# Reading a minibinder interface on a CoA-binding protein

A lone cysteine lay in the binding site, among valines, a methionine and several arginines. The site belonged to a CoA-binding protein from the Terrabacteria group, and the binder was a 64-residue minibinder.

Target sequence: MSADAVQRKDVLDNAKVIAVVGLSNDPTRASNRIGRYLQQQGYQVVPVNPNLTEVLGEKCYPDLQSIPVAIDLVDVFRRSEAVYDIVKAAQEKGVPVVWTQVGVHCDEESQQLAQDNNMTLIENACIMVEHRNLCK

Starting binder: QYLDVKGFSDEQFDLFQDIYFEFVMNGIRVSPEWYKFVYDLIKEHKDKEEVINIIYKNFKKFAQ

A model of the two together, with the target as the first chain:
């Protein structure tokens, strides 16, 4: 098992509460289907979407800061241009892990911010695929 | 070589995520060539069904 695979497995095994930024309420969207997968695996999913009030039976928050509970991992379904602001918000909320989905990349500033704050940054990987491969 | 989906609108980004999910659910491994093909196709077309149909017609090119 590669060093990246070991890290991703440890992250997924230790996480309990996952905030999903960009979680859609449309059941045909990838973010909704992956959010449902995470619920089925026993994670508490906290939806984050400024346009919604409820998703997958859970209260939906407009941003990370408004979530009233501790978050173990932020799963990002937003364009790469939004990643820095999400990593910054995660840092300010004390979230130890940010995970970006396929096609979502972290620029140098995001990587530096995570490094400076002892955060784990997993990028450009489908959390569902990784969970199926590493945690089944 | 490895394509970031930078420059997509929110709708284009969502379409990309949906197409990736469909390939994963069918057990298809994706390649850098797949990313470029899908990226270019999404930039050229508005219709999700048309994009999906074209991708499936080219399925064997990207299957591993």
């Amino acid at each position: 098992m590669s060093a990246d695979a070991v890290q991703r497995k440890d992250v997924l095994d230790n996480a309990k509460v996952i905030a999903v930024v960009g979680l859609s309420n449309d059941p045909t969207r990838a973010s909704n289907r992956i959010g449902r997968y995470l619920q089925q695996q026993g994670y508490q999913v906290v939806p984050v979407n400024p346009n919604l009030t409820e998703v997958l039976g859970e209260k939906c928050y407009p941003d990370l800061q408004s979530i009233p509970v501790a978050i173990d991992l932020v799963d990002v379904f937003r364009r790469s241009e939004a990643v820095y602001d999400i990593v910054k918000a995660a840092q300010e909320k004390g979230v130890p892990v940010v995970w970006t989905q396929v096609g979502v990349h972290c620029d140098e500033e995001s990587q530096q911010l995570a490094q400076d704050n002892n955060m784990t940054l997993i990028e450009n990987a489908c959390i569902m695929v990784e969970h199926r491969n590493l945690c089944k | 070589q490895y394509l970031d989906v930078k420059g997509f609108s929110d709708e284009q980004f969502d379409l990309f995520q949906d197409i990736y999910f469909e390939f994963v659910m069918n057990g298809i491994r994706v390649s850098p060539e797949w990313y470029k093909f899908v990226y270019d196709l999404i930039k050229e077309h508005k219709d999700k069904e048309e994009v999906i149909n074209i991708i499936y017609k080219n399925f064997k090119k990207f299957a591993q």

All structures and binding effects described here were computed, and none was measured.

The binder's N-terminal loop ran along target G103, H105 and R79 to E81. Its first helix crossed target F77 and V102, passed R29 and R33, and reached C126, M128 and V129. Each variant carried mutations at numbered binder positions and was compared with the running best.

## The N-terminal loop and the first helix

The first variant changed L to V at position 3 and V to L at position 5. Binder L3 had only grazed target H105, while V5 had rested on target G103. Predicted affinity increased, and this became the running best. V3 now made a backbone hydrogen bond to H105, and L5 added a backbone-to-backbone bond with G103, although binder F16 left target V102. Together the mutations probably seated the loop's main chain more closely against the target.

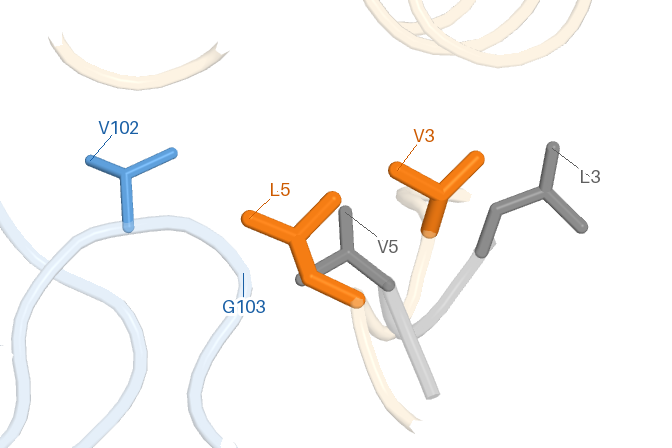
V to L at position 5 and L to V at position 3, with old side chains in gray, new ones in orange, and target V102 and G103 in blue. In every panel, a dashed line is a polar contact in that particular model; the text follows the consensus of the predictions, so the two can differ.

Next came Y to P at position 2, Y to H at position 20 and F to Y at position 21. In the running best, Y2 brushed target H105 and N124, Y20 lay on target V102 and C126, and F21 covered target A30, R33, I34 and M128. Predicted affinity was higher, so all three were kept. P2 settled on H105, H20 held the same partners, and Y21 kept all but A30. Proline may have stiffened the loop, but no mutation was tested alone.

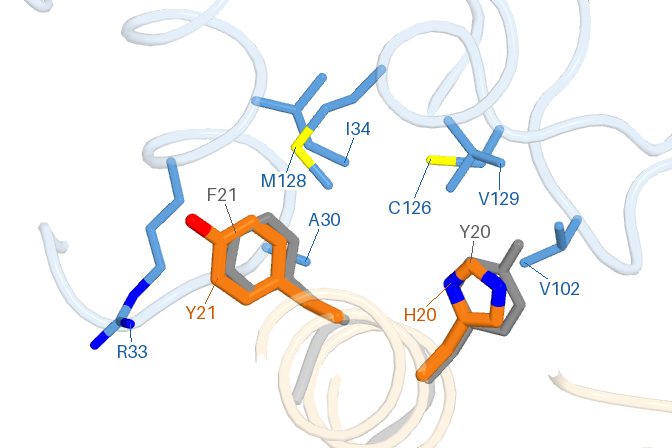
F to Y at position 21 and Y to H at position 20, with target R33, I34, V102, C126 and M128.

Another variant combined Y to F at position 21 with P to D at position 32. Binder Y21 had touched target R33, I34 and M128, and P32 had no stable partner. Predicted affinity was about the same, and the running best stayed. F21 regained target A30, while D32 remained off the interface. The tyrosine hydroxyl appeared dispensable.

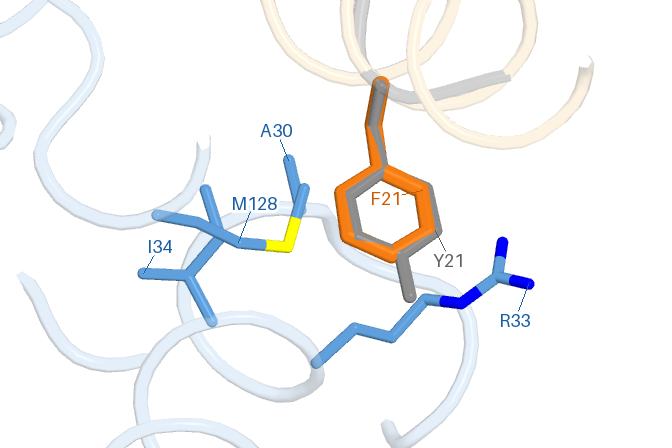
Y to F at position 21, with target A30, R33, I34 and M128.

D to S at position 4, D to E at position 18 and Y to L at position 21 were then tried together. Besides the Y21 contacts, these involved D4, which hydrogen-bonded to target S80 and lay on H105, and D18, which formed a salt bridge with target R29 and bonded to the A30 backbone. Predicted affinity fell sharply, and the variant was dropped. L21 still filled the ring's patch, but S4 and E18 lost their polar bonds, and binder H20 left target C126. Glutamate kept the charge, so the shorter reach of aspartate may have mattered at position 18.

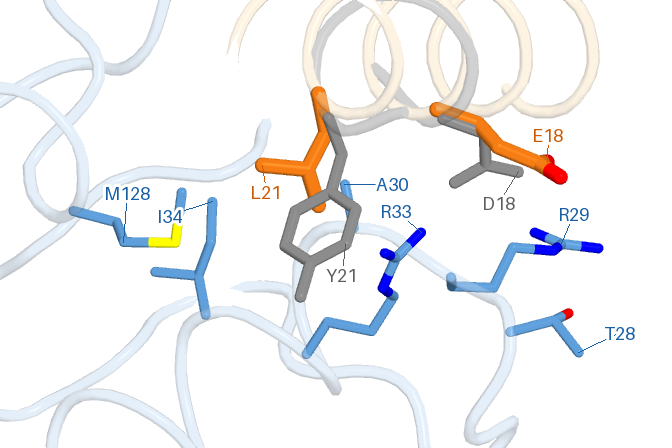
Y to L at position 21 and D to E at position 18, with target R29, A30, R33, I34 and M128.

The next mutations were Q to W at position 17, D to Y at position 18 and V to F at position 24. Binder Q17 had bonded to the backbone of target V102, D18 to R29 and A30, and V24 had sat on target V129. This set was expected to reduce affinity greatly and was discarded. W17 kept its bond and reached target F77 and Q101, and F24 spread onto target M128 and R132. However, Y18 lost the salt bridge, and the binder loop lost contacts with target R79, S80 and E81. The added bulk may have unsettled the fit.

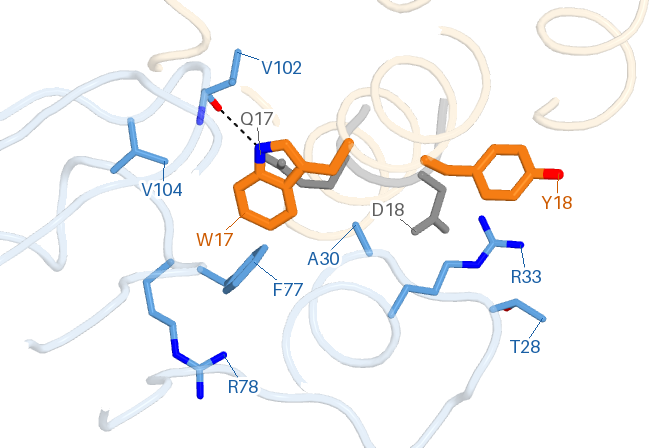
Q to W at position 17 and D to Y at position 18, with target A30, R33, F77 and V102.

## Around target V102 and the neighboring loops

One variant made Q to N at position 17, K to L at position 43 and I to A at position 55. Only Q17 had a steady contact, its bond to target V102. Predicted affinity hardly moved, and the running best was retained. The shorter N17 lost that bond, binder H20 came off V102, and L43 and A55 stayed clear of the target. The bond seemed expendable in this setting.

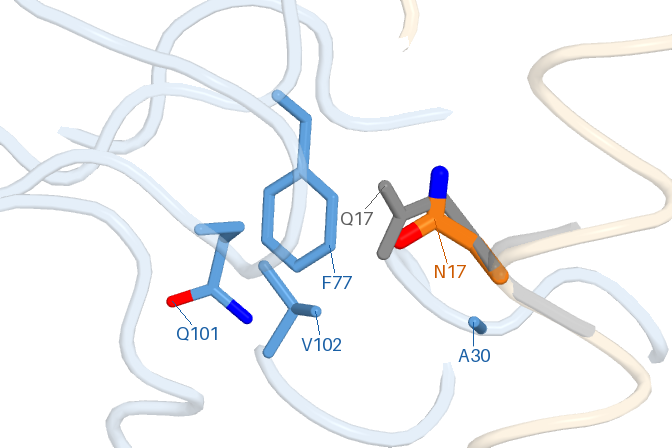
Q to N at position 17, with target A30, F77, Q101 and V102.

Q to N at position 17 was also joined with I to V at position 19 and Y to L at position 35. Binder Q17 and Y35 had both touched target V102, while I19 had no lasting contact. No clear change in affinity was predicted, and nothing was adopted. Binder N17 and H20 loosened from V102 as before, but L35 stayed on it, and binder S9 gained a backbone hydrogen bond to target R79. Leucine apparently offered enough nonpolar surface to replace the ring.

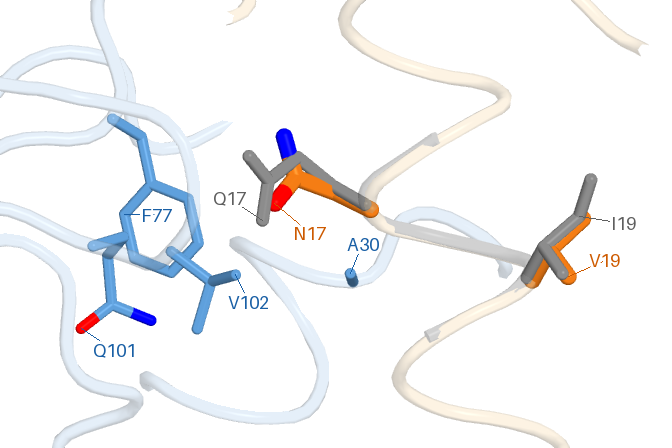
Q to N at position 17 and I to V at position 19, with target F77, Q101 and V102.

V to A at position 3 came with D to F at position 10. Binder V3 had made the backbone bond to target H105, and D10 a salt bridge with target R79. Predicted affinity decreased, and the pair was rejected. A3 kept only slight contact, F10 leaned on R79 without pairing its charge, and binder G7 lost its backbone bond to target E81. A looser loop, the missing salt bridge, or both could account for the result.

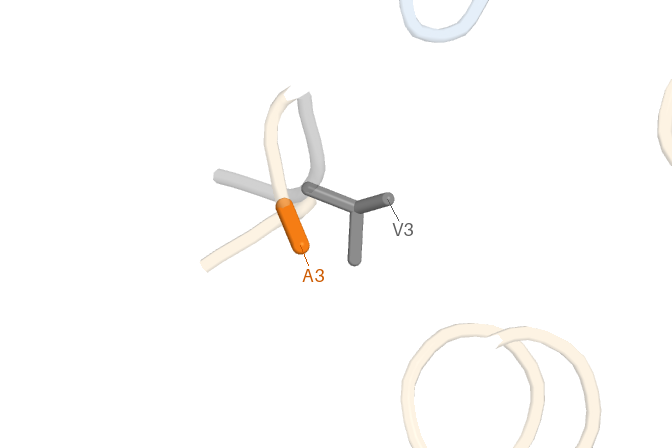
V to A at position 3, with no target residue near enough to draw.

A further variant carried P to Y at position 2, Y to F at position 21 and Y to L at position 35. The old residues had rested on target H105, the patch around I34, and V102, respectively. Predicted affinity was essentially unchanged, leaving the running best in place. Each replacement kept those partners, and F21 added target A30. Since positions 2 and 21 had reverted without evident cost, H20 may have contributed to the earlier gain, though L35 complicated the comparison.

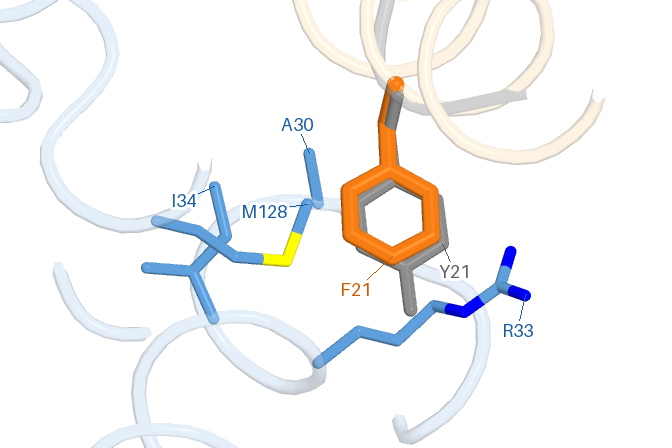
Y to F at position 21, beside target A30, R33, I34 and M128.

K to Y at position 6 was combined with Q to N at position 17 and Y to L at position 35. Binder K6 had lain against target E81, and the other two had touched target V102. Predicted affinity stayed level, and the variant was set aside. Y6 covered target S80 and E81, and L35 held V102 while binder N17 and H20 loosened from it. Position 6 did not appear to need a positive charge.

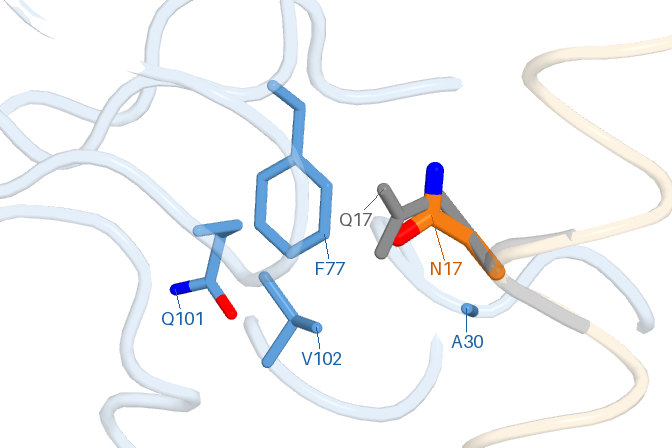
Q to N at position 17, beside target A30, F77 and V102.

The following variant changed D to E at position 4, D to E at position 14 and Q to E at position 17. Binder D4 had engaged target S80 and H105, D14 had paired with target R29, and Q17 had bonded to target V102. Predicted affinity was lower, so these were not kept. E14 preserved its salt bridge, but E4 lost steady contact, and the loop slipped from target G103 and E81. E17 also lost its bond, plausibly because a carboxylate cannot donate a hydrogen bond to a backbone carbonyl.

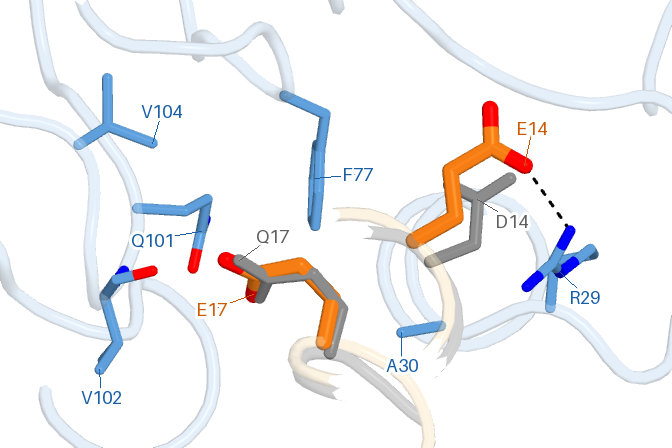
Q to E at position 17 and D to E at position 14, with target R29, F77 and V102.

## Target R79 and the patch at V129

K to R at position 6, S to A at position 9 and V to L at position 24 formed one variant. Binder K6 had touched target E81, S9 had skimmed target R79, and V24 had rested on target V129. Predicted affinity was much lower, and the running best stood. All three replacements kept those contacts, and the only loss was between binder H20 and target C126. The contacts did not explain so large a drop.

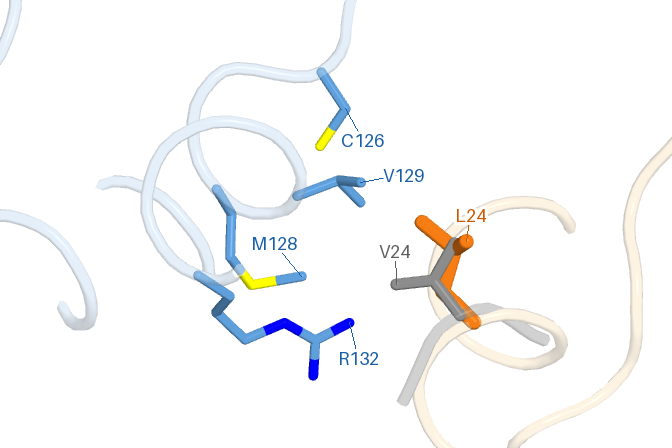
V to L at position 24, with target C126, M128, V129 and R132.

D to A at position 4 was paired with F to K at position 13. Binder D4 had bonded to target S80, and F13 had nestled among target F77, R78, R79 and V104. The pair was expected to reduce affinity severely and was not adopted. A4 could not bond to S80, and the loop let go of target E81. K13 bonded to the F77 backbone but lost V104. A positive charge beside two arginines was probably a poor exchange for a nonpolar ring.

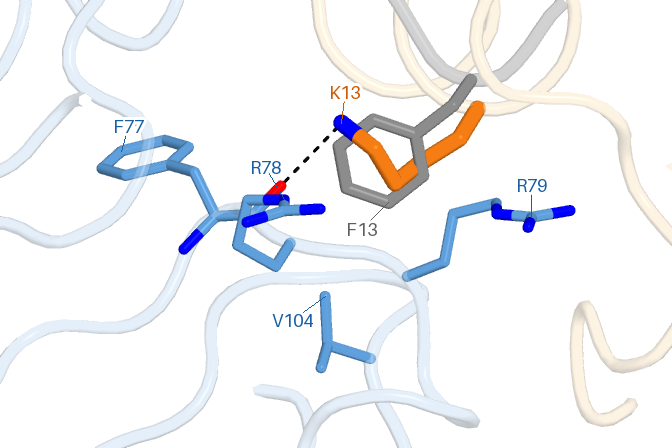
F to K at position 13, with target F77, R78, R79 and V104.

Next were L to F at position 5 and V to L at position 24. Binder L5 had packed against and bonded to target G103, and V24 had touched target V129. Predicted affinity decreased steeply, and both were discarded. The binder shifted on the target: F5 made a backbone bond to target R79 instead, L24 left V129, and binder V3 and D4 lost their hydrogen bonds. Either larger side chain may have been too bulky for the original placement.

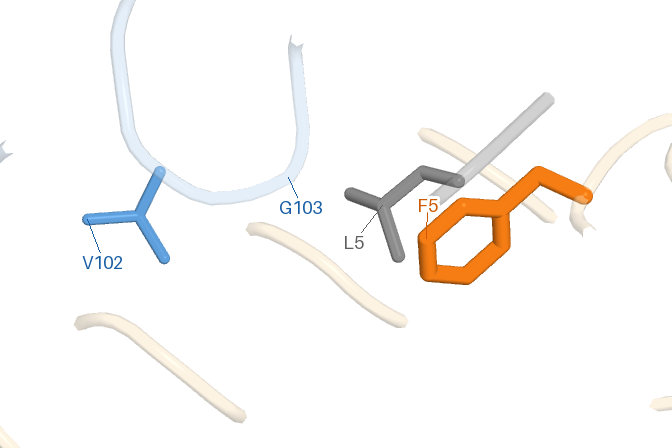
L to F at position 5, with target V102 and G103.

Another set comprised P to V at position 2, K to Y at position 6 and S to Y at position 9. The old residues had touched target H105, E81 and, lightly, R79. Predicted affinity was far lower, and the set was rejected. The binder again moved, bringing Y6 to target P50 and R78, leaving V2 and Y9 without stable partners, and breaking the bonds of V3 and D4. Y6 had been tolerated earlier, so V2, Y9 or the combination was the likelier cause.

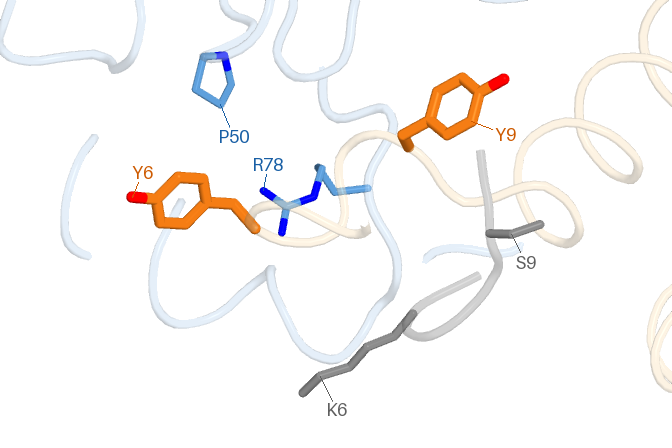
K to Y at position 6 and S to Y at position 9, with the old binder overlaid on the new pose beside target P50 and R78.

D to Y at position 10 accompanied F to N at position 13. Binder D10 had paired with target R79, and F13 had filled the space by target F77 and V104. A large decrease in affinity was predicted, and the running best remained. Both new residues made only glancing contact. Losing a salt bridge and the ring's packing together probably left the target's arginine loop poorly held.

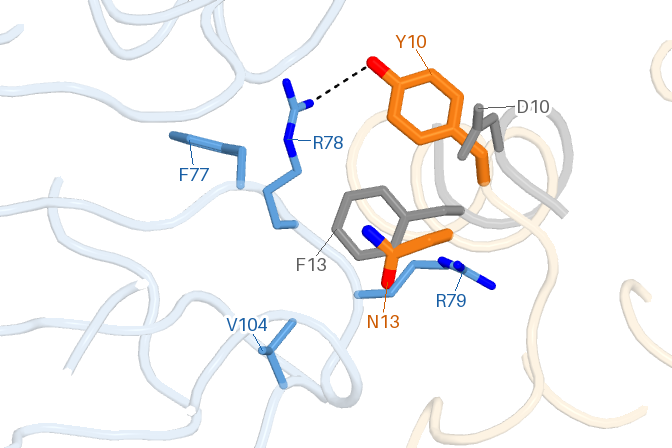
F to N at position 13 and D to Y at position 10, with target F77, R78, R79 and V104.

## The edges of the site

One variant introduced M to E at position 25, I to V at position 42 and K to S at position 46. Binder M25 had lain on target M128, and the others had no steady contact. Predicted affinity increased, making this the running best. E25 sat lightly near target R33, M128 and R132, binder Y21 gained target A30, and binder V24 made a backbone bond to R132. A more negative binder may have suited this arginine-rich surface, although no mutation was isolated.

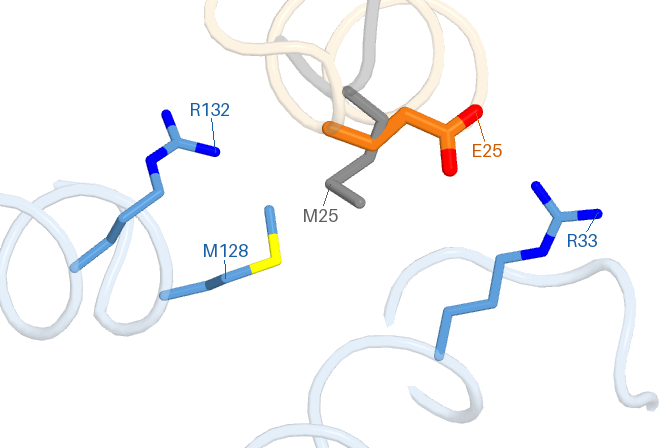
M to E at position 25, with target R33, M128 and R132.

S to T at position 9 was tried with S to P at position 31. Binder S9 had grazed target R79, and S31 had no regular partner. Predicted affinity was similar, and neither was carried forward. T9 made a backbone bond to R79, and P31 stayed off the interface. Binder G27 bonded to target N133, and the binder's own R29 reached target V129 and E130, but binder V24 lost its bond to target R132. Gains and losses may have cancelled.

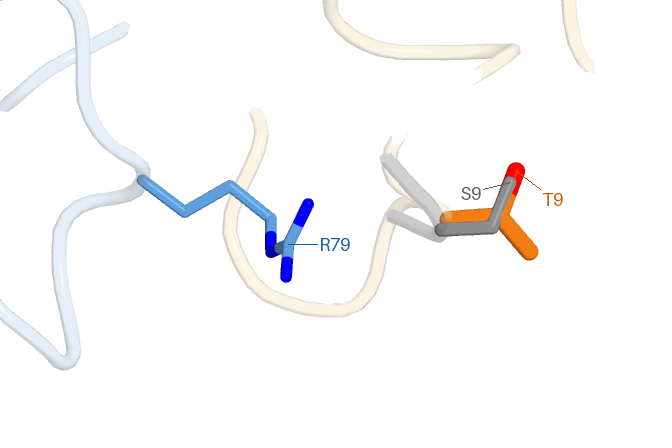
S to T at position 9, with target R79.

K to R at position 6 was then combined with Q to N at position 17. Binder K6 had rested on target E81, and Q17 had bonded to target V102. This pair was expected to reduce affinity and was dropped. Both replacements made only faint contact, binder H20 left V102, and binder K48 came near the like charge of target R33. N17 had been tolerated in an earlier background, whereas both variants with R6 lost ground, making arginine the more likely liability.

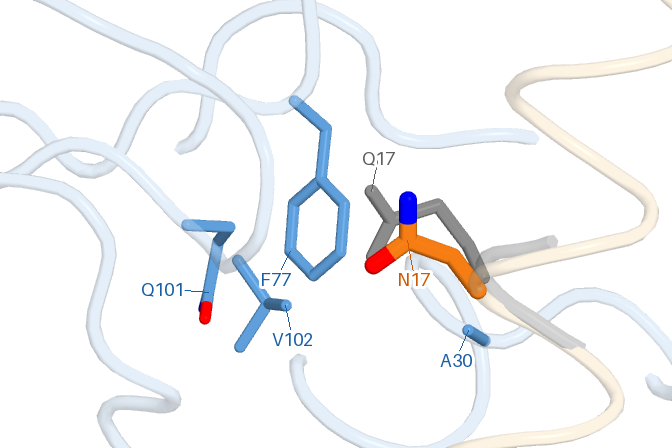
Q to N at position 17, shown with target A30, F77, Q101 and V102.

## What the target wanted

The overall best was the variant that added E25, V42 and S46 to the earlier P2, V3, L5, H20 and Y21. Its predicted affinity was far higher than that of the start, and its interface was modelled with confidence.

Final binder: QPVDLKGFSDEQFDLFQDIHYEFVENGIRVSPEWYKFVYDLVKEHSDKEEVINIIYKNFKKFAQ

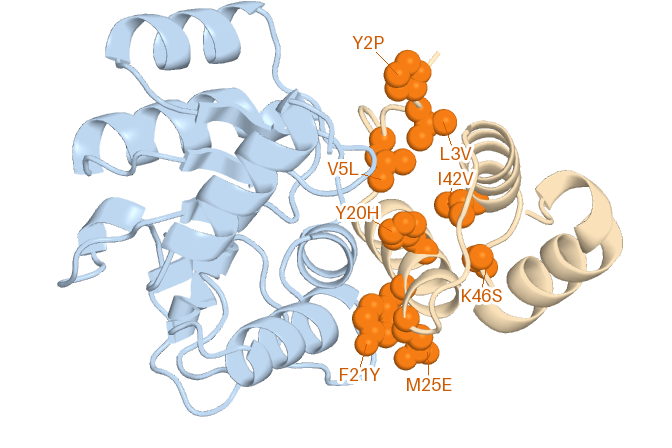
The final complex, with the target in pale blue, the binder in pale orange, and side chains that differ from the start as orange spheres.

The predictions favored a closely seated N-terminal loop, with binder V3 and L5 making backbone bonds to target H105 and G103, and aspartate at position 4 bonding to target S80. Along the first helix, they favored phenylalanine at position 13 against target F77 and V104, histidine at 20 by V102 and C126, an aromatic ring at 21 over I34 and M128, and a compact valine at 24 on V129. Acidic binder residues at 10, 14, 18 and 22 paired with target R79, R29 and R33, and glutamate fitted at the edge, at 25.

Some latitude appeared at binder positions 2, 17 and 35. The predictions argued against replacing D4, D10, F13 or D18, enlarging position 24, or placing arginine at 6, and more tentatively against large rings at 5 or 9. Because mutations always came in groups, these preferences were inferences from patterns across variants.